User: A loop histidine of the target, a Streptomyces AQJ64_40280 family protein, sits against the heavy chain of this antibody Fv.

Target: MQVNVEWVDARVRLPHPGEPVAAATFGTWPHDFHDRSVAGEHYWLVRPMVFHDLYIPTTFQHRSDDDSHYHDCFVDSDGIIRYPPGGPGEDHITHWAALPFLPGLSVHVAGGPEAGAALRRAREATGLR

Starting Fv: VH: EVQLQQSGAELVKAGASVKLSCPASGLTSKNYSMHWVKQRPEQGLEWIGRILIKNGYTKFDPKFQGKATITADTSSNTAYLQLSSLTSEDTAVYYCARLYLLGLDYWGQGTTLTVSS VL: DIQMTQSSSSFSVSLGDRVTITCKATEDISNRLAWYQQKPGSAPRLLISGASNLETGVPSRFSGSGSGKDYTLSITSLQTEDVATYYCQQKMGGLITFGGGTKLEIK

This is the structural model for those sequences.
């Protein structure tokens, strides 16, 4: 089965919070990049991330409030935080696309403090080891 | 005690620009966004845009792109709204409001802007 | 853009009434909804965030409910200080929109 993927410019529109997306950084390798085989070429780095209007890392719940929550950002499963262009930092998420669902299946998406517990319950319910 | 003490009323000529201020006091964190909201006489609330105070990241309602600019001075905890090319449609009360967690929990008293021809 | 509709622009109410104000979104907003109270000449006041979380200092006669696209604000025993205009507000995808407002008036 093949499906069309529609890439959305993150400068124009952001995903709904809690929705897992294919998050892409579009860029150009520096012309003086050490690997000359790709120097000056365009690249398209894609990873699964979830957009959050409010993100509170579970590993930092007991830290100062300046480190305890984040707004309007993309977060991957490792807790890496990235912003659209115009936001802080580097490696901005320039584009995103909805992830396809398997036909006929319901998907439960969990994030933040409940992500670990939800995943454990799902593994137990499906019999995966 | 958190207070958003907006600048005073403005009377400005059509075609000019104005810059409204929203100094915040009593805040213990810079991890919030400051929002600007327009309310015309006897009308509802219109969201203009916001800035993330810590990093300067702005977002606007498309209706206000090109009309509004939002900036902040993180050292003074002050957000600013600049409106350009003023017309009679810009006559309104302008509120600033903080988003810390899930809602706009502190509001300024509002700044009345009157645009004269 | 997600639009928010408050179907009634005003209600005539009596003291002690139970009042229900509704708000409908054009898309599922996953409880990203807040309710505000505004009295004439004053800034809005946050009553409820996250569809149902009562803000500190707000009387317990106020409550919020709903999910998906449909949300309600309830006042279980209306008092004179509750006469105001009420706005719902969504925040999805980095944008905020407000409902058109519902004004409560005493009969």
């Amino acid at each position: 089965m093949q499906v069309n993927v529609e890439w959305v410019d993150a400068r124009v529109r952001l995903p709904h919070p809690g929705e897992p997306v294919a998050a892409a950084t579009f860029g150009t390798w520096p012309h003086d990049f050490h690997d000359r085989s790709v120097a000056g070429e365009h690249y398209w780095l894609v990873r699964p991330m979830v957009f959050h209007d409010l993100y509170i890392p579970t590993t930092f719940q007991h830290r100062s409030d300046d480190d305890s929550h984040y707004h309007d950002c993309f977060v991957d499963s490792d807790g890496i935080i990235r912003y659209p262009p115009g936001g802080p930092g580097e490696d901005h998420i320039t584009h995103w696309a909805a992830l396809p669902f398997l036909p006929g299946l319901s998907v439960h998406v969990a994030g933040g403090p409940e992500a670990g517990a939800a995943l454990r319950r799902a593994r137990e319910a499906t019999g995966l080891r | 005690e958190v207070q958003l003490q907006q600048s005073g009323a403005e009377l400005v000529k059509a075609g000019a620009s104005v810059k409204l201020s929203c100094p915040a006091s009593g805040l213990t964190s810079k991890n919030y966004s400051m929002h600007w909201v327009k309310q015309r006489p006897e009308q509802g609330l219109e969201w203009i845009g916001r800035i993330l105070i810590k990093n300067g990241y702005t977002k606007f309602d498309p209706k206000f792109q090109g009309k509004a600019t939002i900036t902040a001075d993180t050292s003074s905890n002050t957000a600013y709204l600049q409106l350009s090319s003023l017309t009679s449609e810009d006559t309104a009360v302008y509120y600033c409001a903080r988003l810390y967690l899930l809602g706009l929990d502190y509001w300024g008293q509002g700044t009345t802007l009157t645009v004269s021809s | 853009d997600i639009q928010m509709t408050q179907s009634s622009s005003s209600f005539s109410v009596s003291l002690g009434d139970r009042v229900t104000i509704t708000c409908k979104a054009t898309e599922d907003i996953s409880n990203r909804l807040a309710w505000y109270q505004q009295k004439p000449g004053s800034a809005p006041r946050l009553l409820i965030s996250g569809a149902s979380n009562l803000e500190t200092g707000v009387p317990s006669r106020f409550s919020g409910s709903g999910s998906g696209k449909d949300y309600t604000l309830s006042i279980t025993s209306l008092q004179t200080e509750d006469v105001a205009t009420y706005y719902c507000q969504q925040k999805m995808g980095g944008l905020i929109t407000f409902g058109g407002g519902t004004k409560l008036e005493i009969k």

How should I read the comparisons?

Advisor: All structures, contacts and binding outcomes come from modelled complexes, not measurements. Each mutant is compared with the template, the best design so far. HC and LC are the binder's heavy and light chains, each numbered sequentially.

User: HC Tyr57, in CDR-H2, rests on target Pro84, Gly86 and Gly87. What happens to binding with HC p.Tyr57Ile?

Advisor: Predicted binding decreases, and no reliable pose emerges. A flat ring probably covers this proline- and glycine-rich loop better than a branched side chain.

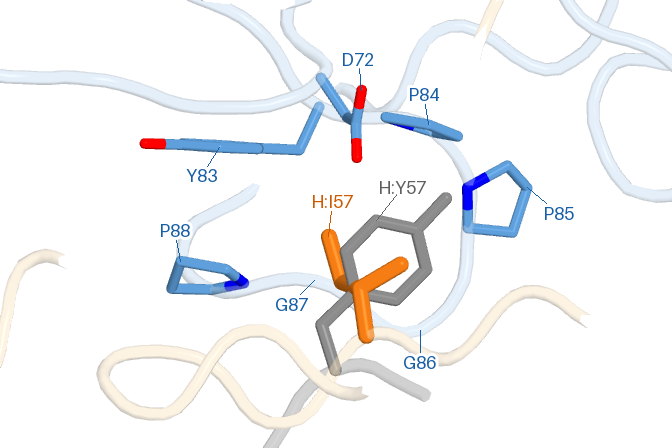
HC p.Tyr57Ile near target Pro84, Gly86 and Gly87, with the old side chain gray, the new one orange and target residues blue. Dashes in these pictures mark polar contacts in a single prediction; some don't hold up in repeat predictions, and the text doesn't count them.

User: HC Arg50 forms a salt bridge with target Asp72, and HC Leu99 grazes target His71. Is HC p.Arg50Tyr + p.Leu99Ile likely to reinforce the interaction?

Advisor: No, likely undermine it. The pose is uncertain. Losing the charge pair is a plausible cause, though neither replacement is isolated.

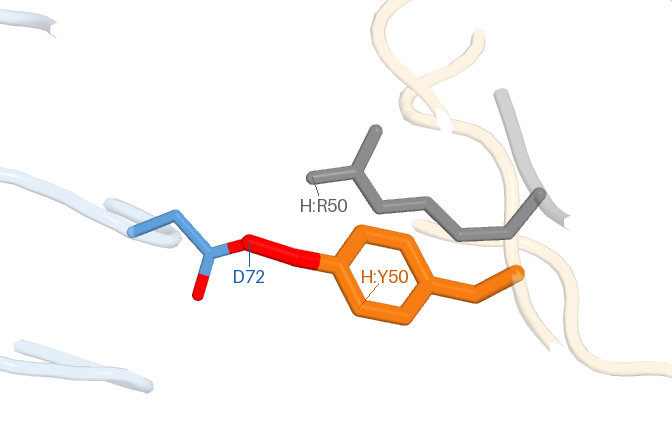
HC p.Arg50Tyr beside target Asp72.

User: HC Tyr100, in CDR-H3, packs against target His69, and its backbone hydrogen-bonds to His69 and His71. Good or bad for binding: HC p.Tyr100His?

Advisor: Bad, by prediction, with no dependable pose. Histidine retains the backbone groups, so its smaller, more polar ring may simply support target His69 less well.

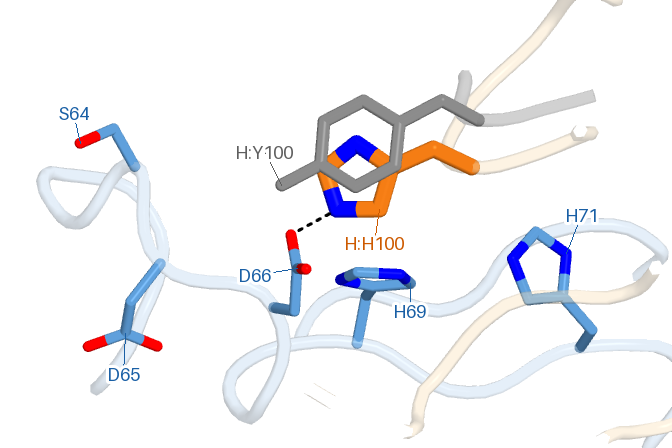
HC p.Tyr100His near target His69 and His71.

User: HC Tyr57 covers the target's glycine-rich loop, and HC Leu102 contacts target Leu54. True or false: HC p.Tyr57Thr + p.Leu102Phe would cost some binding.

Advisor: True, predicted binding drops, and the placement is unclear. Threonine may cover too little, or phenylalanine may crowd target Leu54.

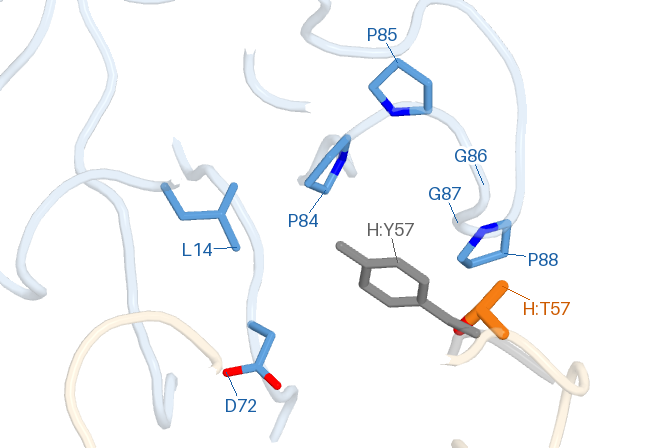
HC p.Tyr57Thr, overlaid on the template's pose, near target Pro84, Gly86 and Gly87.

User: HC Ser29 hydrogen-bonds to target Asp66, while HC Tyr100 lies against target His69. What follows from HC p.Ser29Phe + p.Tyr100Lys?

Advisor: Computed binding decreases, without a trustworthy pose. One replacement removes a hydrogen-bonding hydroxyl and the other a packing ring, so either could be responsible.

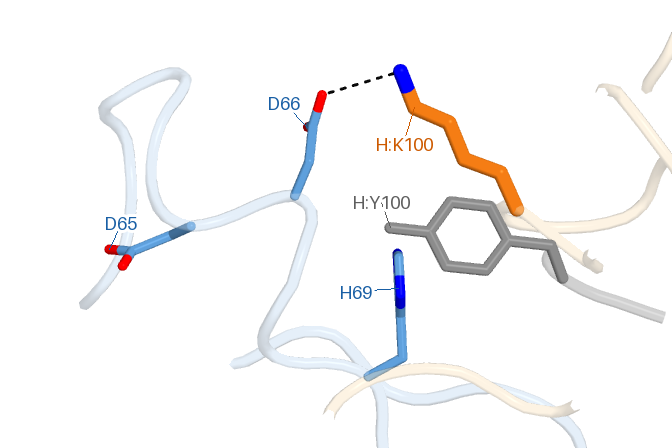
HC p.Tyr100Lys near target Asp65, Asp66 and His69.

User: Is HC p.Tyr57Thr alone, at the contact with target Pro84, Gly86 and Gly87, likely to strengthen the interaction?

Advisor: No, it is predicted to weaken it, leaving the pose unsettled. Threonine is thus unfavorable even with HC Leu102 intact, and a hydroxyl apparently cannot substitute for the ring.

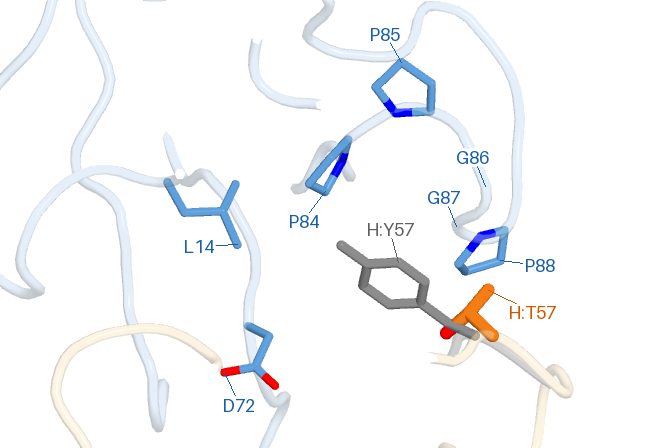
HC p.Tyr57Thr, overlaid on the template's pose, beside target Pro84 through Pro88.

User: HC Ser29 bonds to target Asp66. LC Arg32, in CDR-L1, packs against target Pro17 and Asp53 and forms a salt bridge with the latter. Good or bad: HC p.Ser29Val + LC p.Arg32Leu?

Advisor: Bad for predicted binding, and no convincing pose appears. Both aspartates lose a polar partner, which may explain it, but the effects cannot be separated.

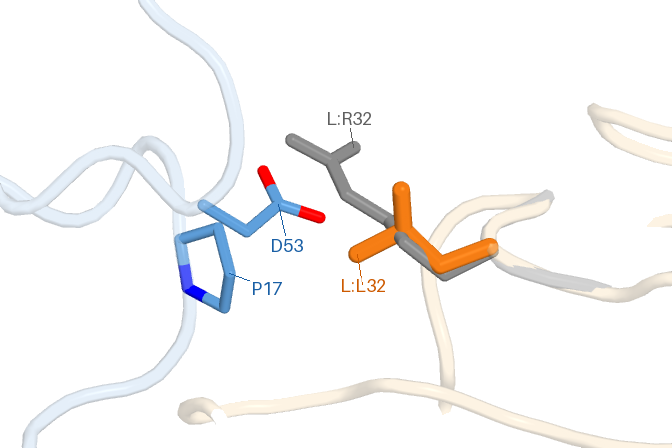
LC p.Arg32Leu, overlaid on the template's pose, beside target Pro17 and Asp53.

User: HC Leu99 only brushes target His71. True or false: HC p.Leu99Tyr would sacrifice binding.

Advisor: True in the model, which cannot place the binder with confidence. Tyrosine may be too bulky at the base of CDR-H3.

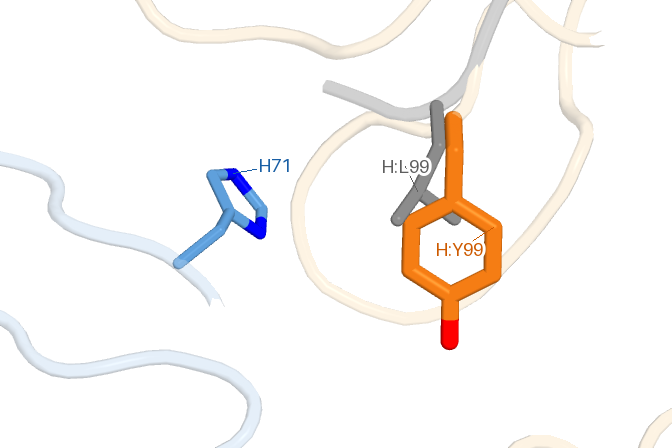
HC p.Leu99Tyr beside target His71.

User: LC Ile96, in CDR-L3, has no consistent target contact. What does LC p.Ile96Met do to binding?

Advisor: Predicted binding increases, and this mutant becomes the template. Methionine makes no consistent contact either, but the backbone hydrogen bond to target His71 moves from HC Tyr100 to HC Leu101. The flexible side chain may let CDR-H3 settle differently, though the contacts don't establish why that helps.

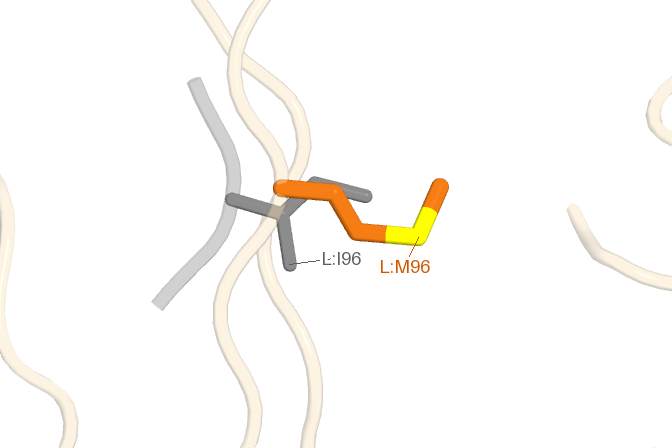
LC p.Ile96Met, with no target residue close enough to draw.

User: HC Asn31, in CDR-H1, hydrogen-bonds to the backbone of target Asp65 and His69, and also meets His69 through packing and its own backbone. HC Lys54 skims target Asp66. Is HC p.Asn31Gln + p.Lys54Leu likely to reinforce binding?

Advisor: No, it is predicted to undermine it severely, with no credible pose. Glutamine may overreach the short hydrogen bonds, while leucine removes a positive charge beside an acidic loop.

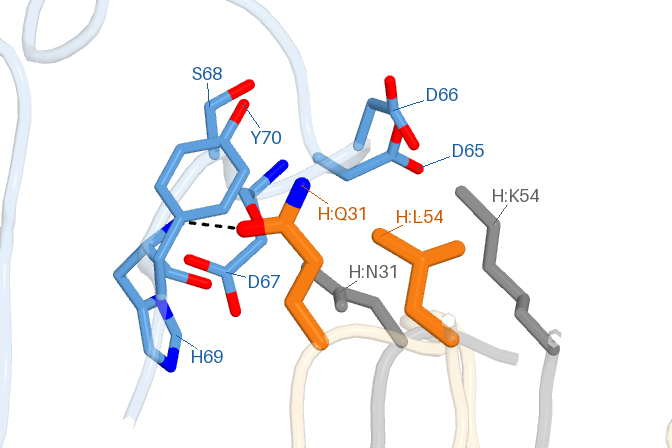
HC p.Asn31Gln + p.Lys54Leu near target Asp65, Asp66 and His69.

User: HC Ile53 has no lasting target contact, and LC Gly93 lightly touches target Leu14, Pro17, Phe51 and Asp53. Good or bad: HC p.Ile53Phe + LC p.Gly93Arg?

Advisor: Good, the prediction says, and both enter the template. LC Arg93 packs against target Leu14 and Pro15, and its backbone hydrogen-bonds to Asp53. LC Arg32 shifts its packing from target Asp53 to Pro17, and the His71 bond returns to HC Tyr100. The added packing may help, but HC Phe53, still without steady contact, could contribute indirectly.

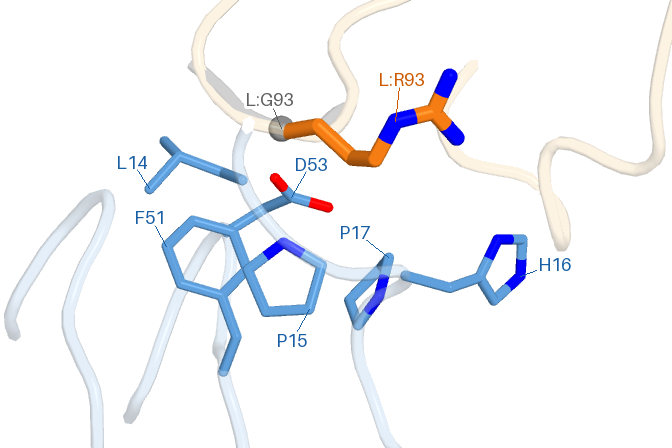
LC p.Gly93Arg near target Leu14, Pro15 and Asp53.

User: HC Leu101 leans on target His69. True or false: HC p.Leu101Glu would cost binding.

Advisor: True, modelled binding falls. Glutamate packs against target His69 and hydrogen-bonds to it, while HC Leu52 and Lys59 gain packing on target His71 and Leu14, respectively. However, HC Asn31 and Tyr100 lose their backbone-mediated bonds with His69. The new bond seems to displace a more valuable network.

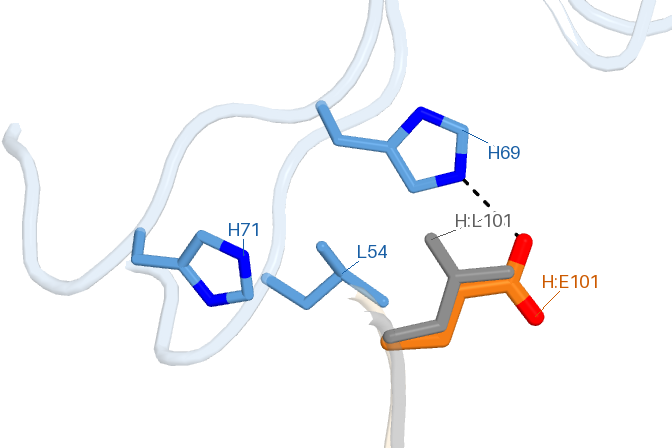
HC p.Leu101Glu near target Leu54, His69 and His71.

User: HC Tyr57 now covers target Tyr83, Pro84, Gly86 and Gly87, while LC Arg93 engages target Leu14, Pro15 and Asp53. What happens with HC p.Tyr57Leu + LC p.Arg93Gly?

Advisor: Predicted binding decreases sharply, and the pose becomes unreliable. Losing the ring fits the earlier HC Tyr57 results, but losing the arginine's packing may add to the drop.

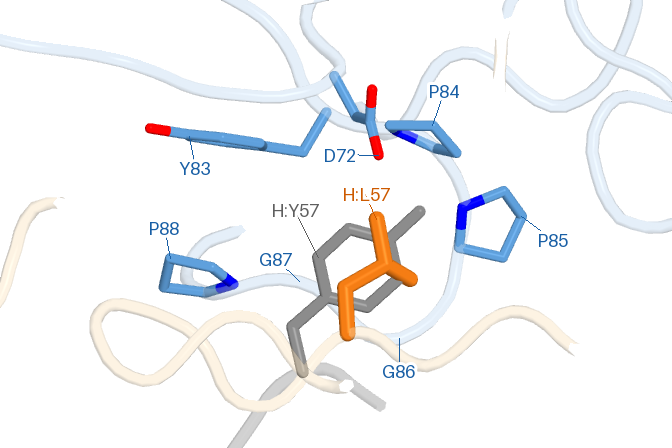
HC p.Tyr57Leu near target Tyr83, Pro84, Gly86 and Gly87.

User: HC Leu52 just reaches target Tyr83, and LC Arg93 retains its contacts with target Leu14, Pro15 and Asp53. Is HC p.Leu52His + LC p.Arg93Leu likely to reinforce the interaction?

Advisor: Yes, it is predicted to, and both are kept. HC His52 has no stable contact, and LC Leu93 only grazes target Arg13 through Pro17. Elsewhere, HC Asn31 gains hydrogen bonds to target Ser68 and His69, and the His71 bond passes to HC Leu101 again. The benefit may be indirect, and neither replacement can be credited alone.

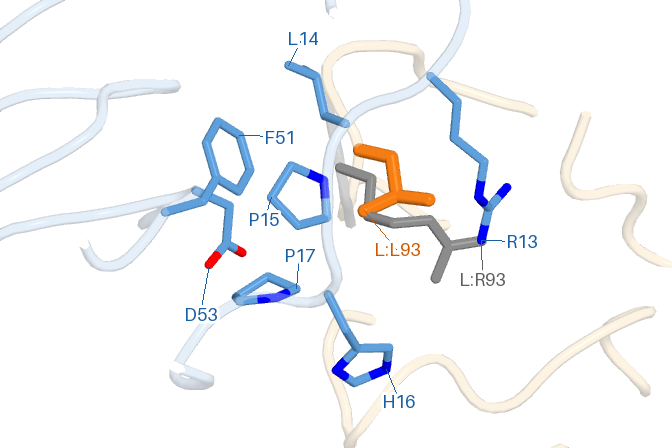
LC p.Arg93Leu near target Arg13 through Pro17.

User: Which design comes out best?

Advisor: That last mutant, carrying HC p.Leu52His + p.Ile53Phe and LC p.Gly93Leu + p.Ile96Met relative to the start. Its predicted binding is far better than the starting design's, with moderate confidence in the interface.

Final Fv: VH: EVQLQQSGAELVKAGASVKLSCPASGLTSKNYSMHWVKQRPEQGLEWIGRIHFKNGYTKFDPKFQGKATITADTSSNTAYLQLSSLTSEDTAVYYCARLYLLGLDYWGQGTTLTVSS VL: DIQMTQSSSSFSVSLGDRVTITCKATEDISNRLAWYQQKPGSAPRLLISGASNLETGVPSRFSGSGSGKDYTLSITSLQTEDVATYYCQQKMLGLMTFGGGTKLEIK

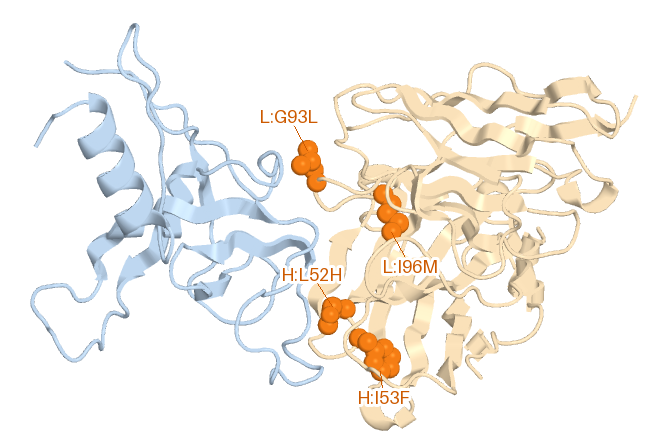
The final complex, with the target pale blue, the binder pale orange and side chains differing from the start as orange spheres.

User: What does this target want from a binder?

Advisor: The predictions favor a short amide at HC Asn31, a ring at HC Tyr100 and a nonpolar HC Leu101 around target His69. Leucines at HC 99 and 102 pack against target His71 and Leu54, HC Tyr57 covers the glycine-rich loop, and LC Met92 meets target His16 and Pro17.

The favored design also gives the target's aspartates polar partners: HC Arg50 and LC Lys91 for Asp72, LC Arg32 for Asp53, HC Lys54 for Asp66 and HC Ser29 for Asp65. None of these is tested alone.

The models argue against losing the ring at HC 57, tyrosine at HC 99, histidine at HC 100 and glutamate at HC 101. They favor preserving the central contacts and varying positions with little or no target contact, such as LC 96, where methionine helps by itself.